# Nanobody mutations against a Planctomycetaceae nickel uptake protein

The target was a Planctomycetaceae protein, or possibly one domain of it, annotated as a nickel uptake substrate-specific transmembrane region. Its site combined several strands with loops carrying many charged residues.

Target sequence: MNSRNWIVSTKLLALLCCLTLGCGETVSDRPELGQVTGQVTFDGKPLADADVLFQPQHGRASTSKTDNDGFYKMDYLNDITGAVVGHNRVLITTGREADESNPGDGRPELLPGRYHAQTILSADVQPGSNQIDFHLTSESKVN

Starting nanobody: DVQLVESGGGLVQPGGSLRLSCAASESTFSNFLMAWYRQGPGEQRELVAVISTDGETLYADSVKGRFTISRDNAKNMVYLLMSNLRPEDTAVYYCNRLFGRPWGQGTQVTVSS

All structures and binding outcomes here came from computation, and none was measured. Numbering runs sequentially along each chain, without an antibody scheme. Each step mutated the template, meaning the best nanobody up to that point.

## CDR3 and the neighbouring loops

Versus the template, valine in place of Leu98 in CDR3 was predicted to bind far worse. Leucine had only grazed the target's Leu91 and Thr93, yet the variant could not be placed confidently on the target. Such light contacts did not explain so large a loss.

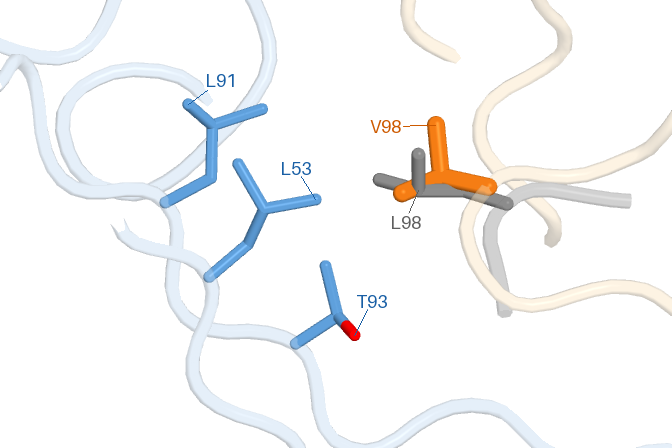
Valine in place of Leu98 near target Leu53, Leu91 and Thr93, with the old side chain gray, the new one orange and the target blue. Only one of the repeated predictions is pictured each time, with dashes for its possible hydrogen bonds; the description keeps to bonds found in a majority of the models.

With valine in place of Leu58 in CDR2, modelled binding was much looser. Leucine had rested against the target's Arg89, Leu91 and Ala117, and no reliable pose emerged without it. Valine was probably too short to reach across that patch.

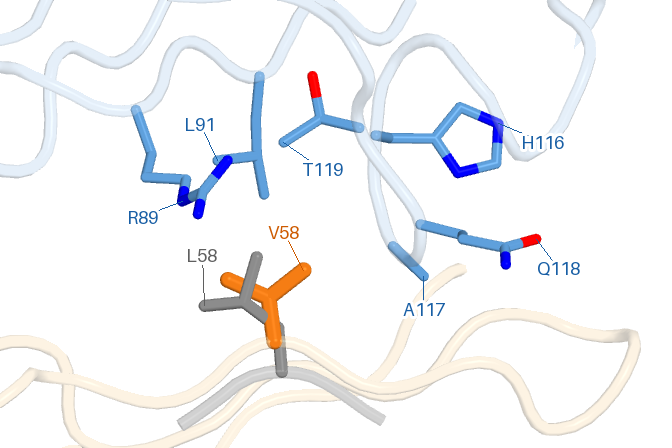
Valine in place of Leu58, near target Arg89, Leu91 and Ala117.

The next step combined leucine in place of Phe32, isoleucine in place of Glu56, proline in place of Arg97 and isoleucine in place of Phe99, and its expected effect on affinity was strongly detrimental. Phe32 had lain along target residues Gly95 to Glu97, and Glu56 against target Gln118. Arg97 had formed a salt bridge with target Glu97, while Phe99 had covered target Asp51, Val52, Leu53 and Thr63. The variant had no dependable pose, and this step alone could not assign blame.

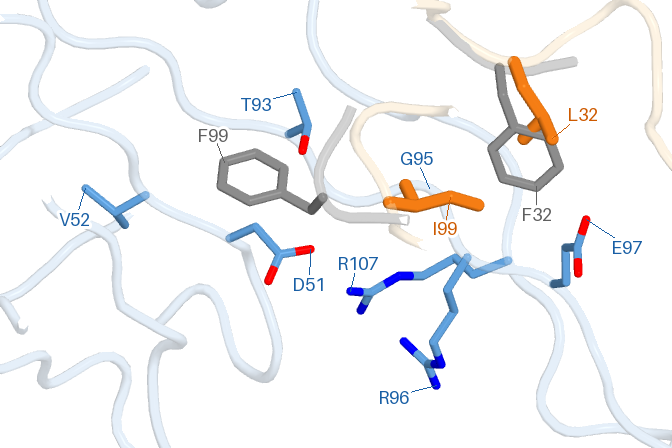
Isoleucine in place of Phe99 and leucine in place of Phe32, overlaid on the template's pose near target Asp51, Val52 and Gly95 to Glu97.

Glycine in place of Arg97 in CDR3 was predicted to bind far worse than the template, and its placement was uncertain. Glycine could supply neither arginine's packing nor its salt bridge to target Glu97, and it may also have made the loop too flexible.

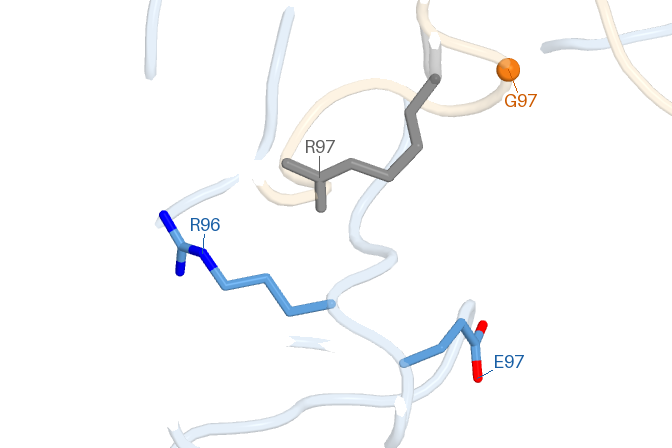
Glycine in place of Arg97, near target Arg96 and Glu97.

With aspartate in place of Phe32 in CDR1, the nanobody held the target much more loosely in the model, with no convincing pose. A short acid was probably a poor substitute for nonpolar packing along target Gly95, Arg96 and Glu97, especially beside that glutamate's negative charge.

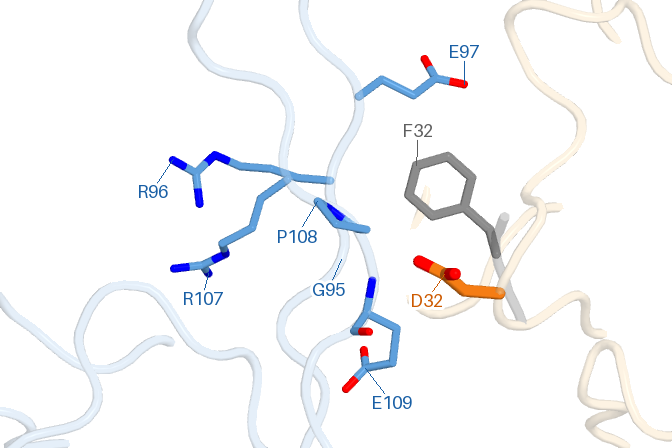
Aspartate in place of Phe32, overlaid on the template's pose near target Gly95, Arg96 and Glu97.

The computed effect of lysine in place of Phe99 in CDR3 was strongly detrimental. No trustworthy pose remained. Although target Asp51 offered an opposite charge, the ring had also covered target Val52, Leu53 and Thr63, where burying a charged group was likely costly.

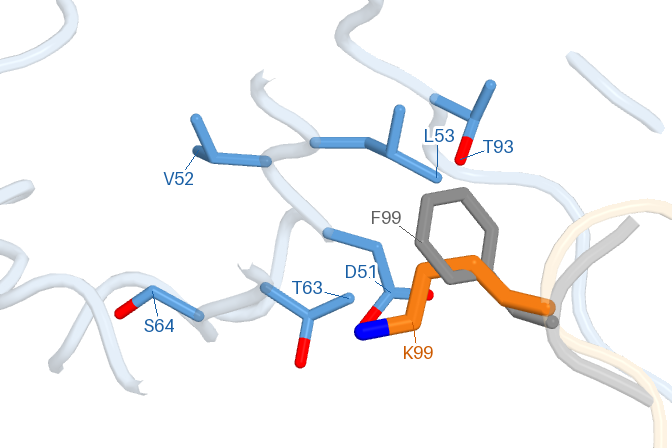
Lysine in place of Phe99, near target Asp51, Val52, Leu53 and Thr63.

Versus the template, isoleucine in place of Leu98 was predicted to bind worse. It packed against target Leu53, whereas leucine had brushed target Leu91 and Thr93, and the binder's Leu58 lost its contact with target Leu91. Isoleucine and valine both branch next to the backbone, so that shape may have suited this position poorly. The starting nanobody remained the template.

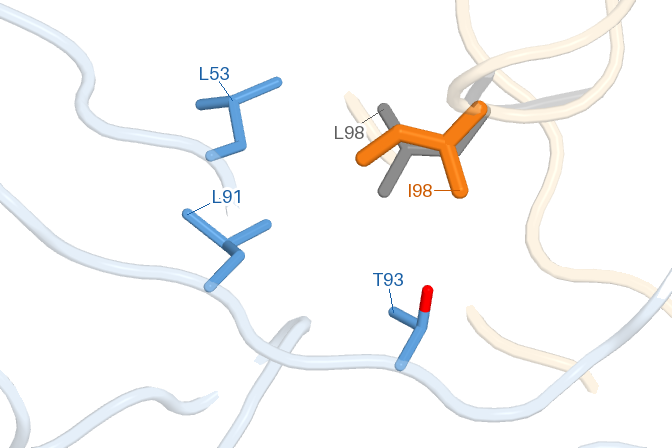
Isoleucine in place of Leu98, near target Leu53, Leu91 and Thr93.

## The CDR2 and CDR1 contacts

With tyrosine in place of Leu58, modelled binding was much tighter. Tyrosine kept leucine's contacts with target Arg89, Leu91 and Ala117, reached target Gln55 and Thr119, and hydrogen-bonded to that arginine. Together with the valine result, this suggested that the patch rewarded reach, perhaps helped by a polar tip. This variant became the template.

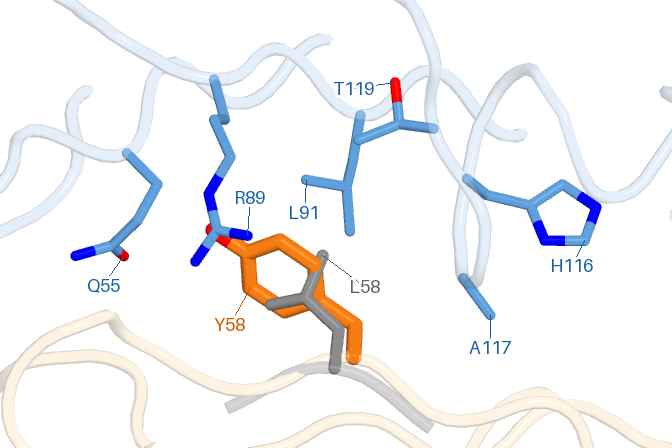
Tyrosine in place of Leu58, near target Gln55, Arg89, Leu91, Ala117 and Thr119.

The expected effect of leucine in place of Phe32, now on its own, was beneficial, and the mutation was carried forward. Phenylalanine had touched target Arg96 and Glu97 in this template, while leucine touched only the glutamate, so the contacts did not explain the gain. Set beside aspartate, it suggested a need for a nonpolar side chain, though not necessarily a ring.

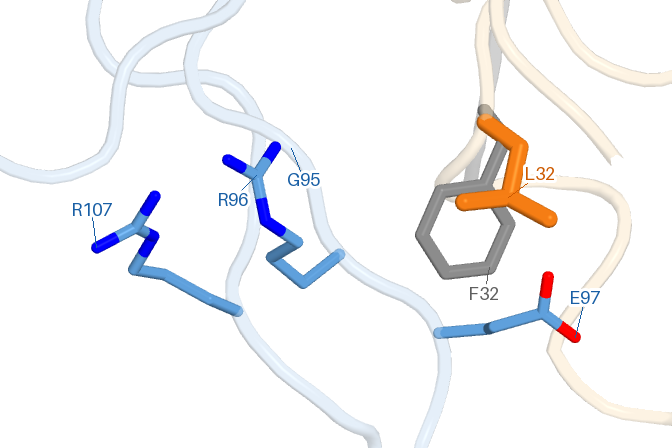
Leucine in place of Phe32, near target Gly95, Arg96 and Glu97.

Serine in place of Thr53 in CDR2 was predicted to bind about as well as the template. Neither residue made a lasting contact with the target, so losing a methyl group probably mattered little. Threonine stayed.

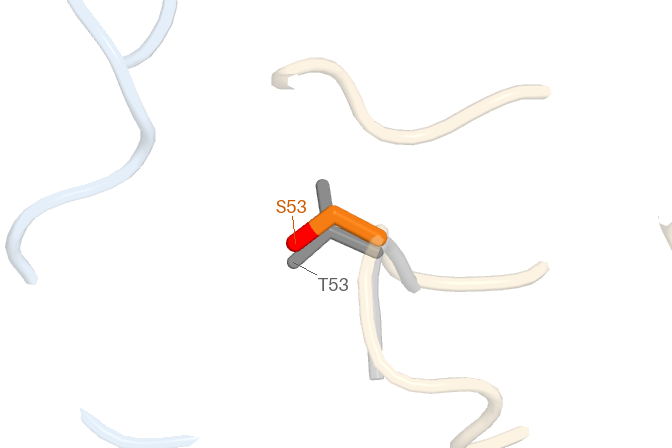
Serine in place of Thr53, with no target residue close enough to be drawn.

With isoleucine in place of Glu56 in CDR2, modelled binding was much looser and the pose unreliable. Glutamate had leaned on target Gln118, a polar neighbour that may have suited it better than a branched hydrocarbon. This mutation could therefore have contributed to the earlier combined loss.

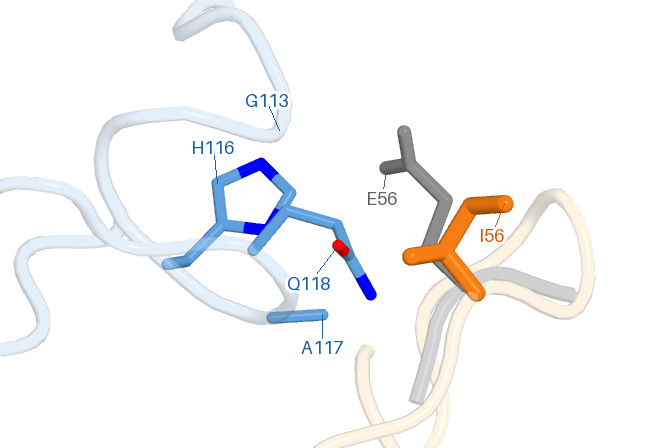
Isoleucine in place of Glu56, overlaid on the template's pose near target His116, Ala117 and Gln118.

Essentially no effect on affinity was expected from arginine in place of Thr28 in CDR1. Threonine had touched target Asp105, but arginine found no steady partner despite its opposite charge. A nearby acid evidently did not guarantee a salt bridge, and the template was unchanged.

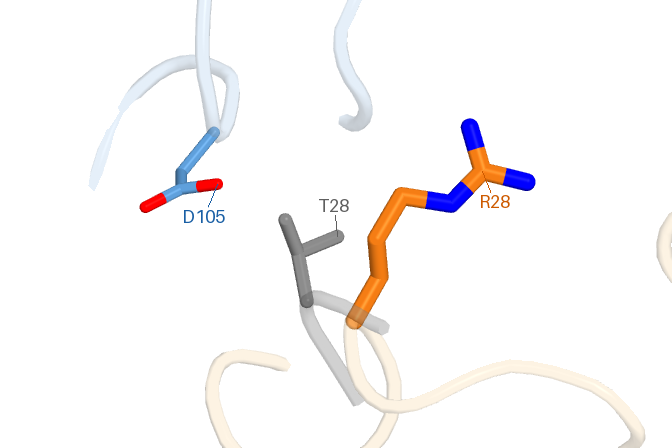
Arginine in place of Thr28, near target Asp105.

Versus the template, phenylalanine in place of Ser52 in CDR2 was predicted to bind far worse. Serine had just skimmed target His116 and Ala117, and the variant could not be positioned with confidence. The gap was probably too narrow for a ring.

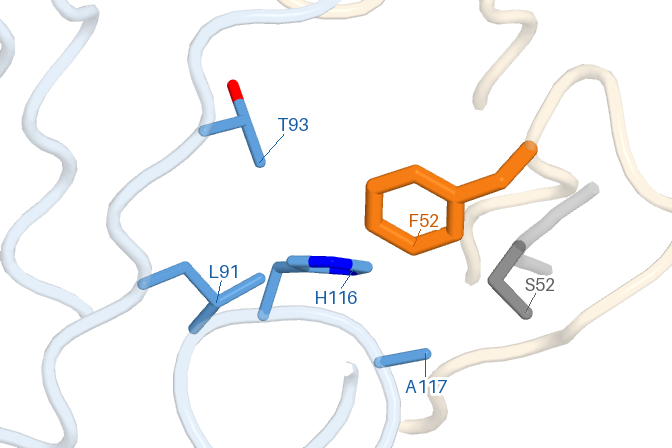
Phenylalanine in place of Ser52, near target His116 and Ala117.

With glycine in place of Ser52, modelled binding was looser. A faint contact with target Ala117 survived, but the one with target His116 did not. The position seemed to want a small side chain, perhaps to fill the gap or steady the loop, and serine stayed.

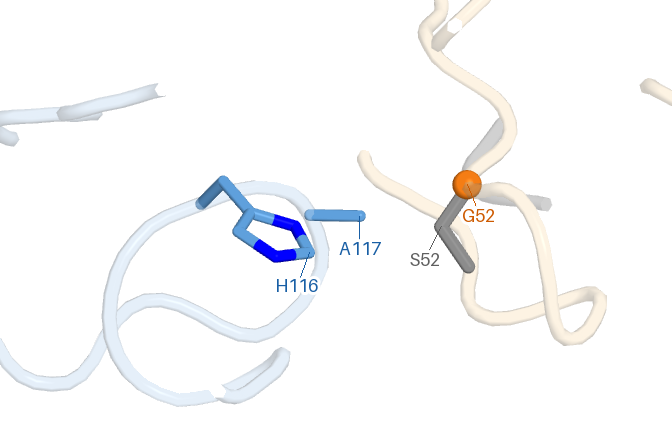
Glycine in place of Ser52, near target His116 and Ala117.

Methionine in place of Thr57 in CDR2 had little expected effect on affinity and was not kept. Threonine had made a backbone hydrogen bond with target Gln118, while methionine only brushed that residue and target Ala117. Apparently neither the bond nor the side chain was decisive.

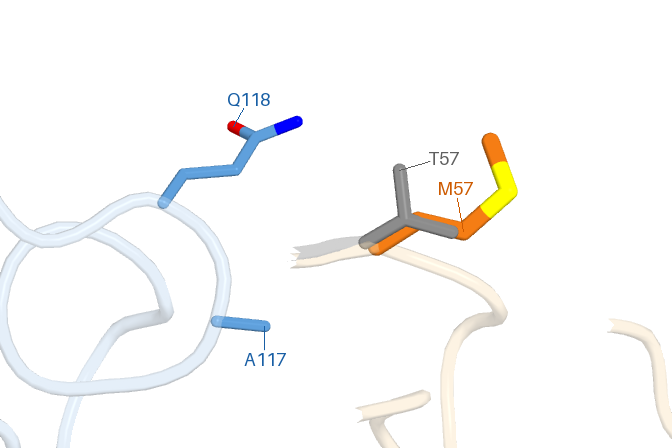
Methionine in place of Thr57, near target Ala117 and Gln118.

## Around the target's strands and charged loop

Versus the template, tryptophan in place of Leu98 was predicted to bind far worse, with no credible pose. Leucine had sat lightly against target Leu53, Leu91 and Thr93. Since smaller, equal-sized and larger replacements had all lost ground, the position probably depended on leucine's particular shape.

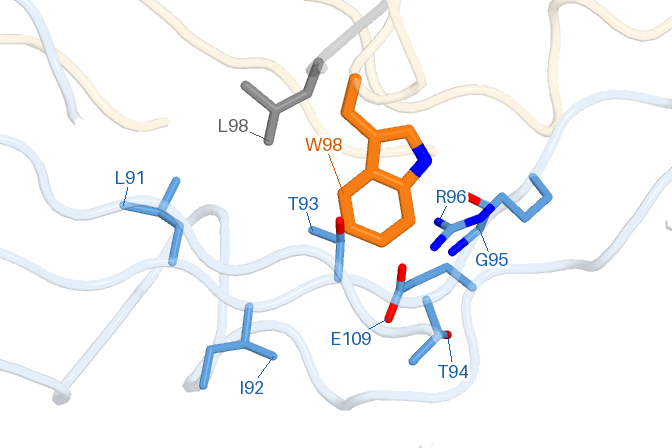
Tryptophan in place of Leu98, overlaid on the template's pose near target Leu91, Thr93 and Glu109.

With phenylalanine in place of Asn31, isoleucine in place of Leu32, glutamate in place of Asp54 and valine in place of Phe99, modelled binding was tighter, and the variant became the template. In CDR1, Asn31 had barely reached target Asp105 and Glu109. Phe31 lay against target Gly106, Arg107 and Pro108, plausible surfaces for a ring, and formed a backbone-to-backbone hydrogen bond with target Glu109. Ile32 spread from target Glu97 onto Gly95 and Arg96.

Position 54 in CDR2 had no steady contact before or after. Val99 kept target Asp51 and Thr63 but gave up Val52, Leu53 and Thr93. Elsewhere, the binder's Val2 and Thr28 gained contacts with target Glu97 and Ala98 respectively, and its Asp1 came near the like-charged target Glu100. The binder's Leu47, Tyr58 and Tyr59 lost contacts with target Leu53, Leu91 and Arg89 respectively. No single mutation could be credited with the gain.

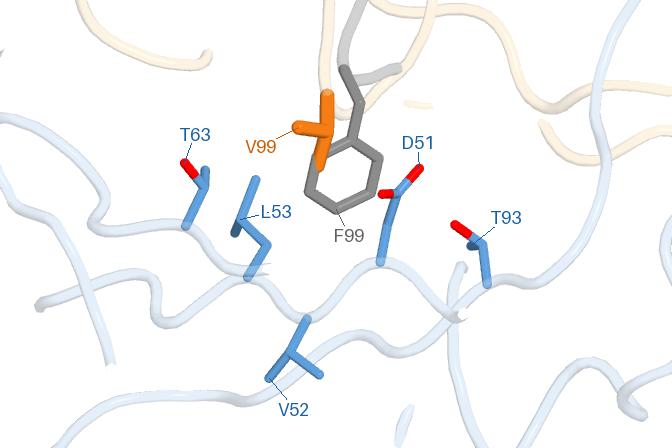
Valine in place of Phe99, near target Asp51, Val52, Leu53, Thr63 and Thr93.

## The interface as a whole

That variant was the best overall, with a confidently modelled interface and far better predicted binding than the start. It carried Phe31, Ile32, Glu54, Tyr58 and Val99.

Final nanobody: DVQLVESGGGLVQPGGSLRLSCAASESTFSFILMAWYRQGPGEQRELVAVISTEGETYYADSVKGRFTISRDNAKNMVYLLMSNLRPEDTAVYYCNRLVGRPWGQGTQVTVSS

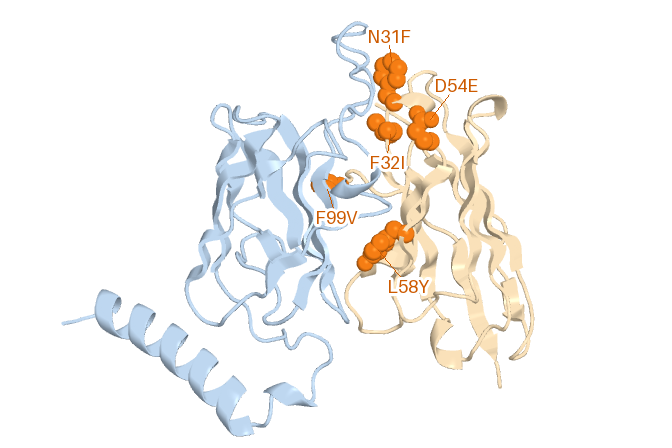
The final complex, with the target pale blue, the binder pale orange and side chains that differ from the start as orange spheres.

The predictions favored a binder that gripped with all three CDRs. In CDR2, they favored tyrosine at 58 against target Arg89 and Ala117, the largest single-mutation gain, along with serine at 52 and glutamate at 56. In CDR3, they favored leucine at 98 over target Leu53 and Leu91, and arginine at 97, whose salt bridge ended up with target Asp51 rather than Glu97. CDR1 did best with an aliphatic residue at 32 along target Gly95 to Glu97. Phenylalanine at 31 and valine at 99 were supported only as part of a group, while positions 28, 53 and 57 tolerated the one replacement each received.

The predictions argued against aspartate at 32, lysine at 99, glycine at 52 or 97, bulky rings at 52 or 98, and branching next to the backbone at 56, 58 or 98. They also favored caution with lightly touching residues, since Ser52 and Leu98 accepted none of the replacements tried.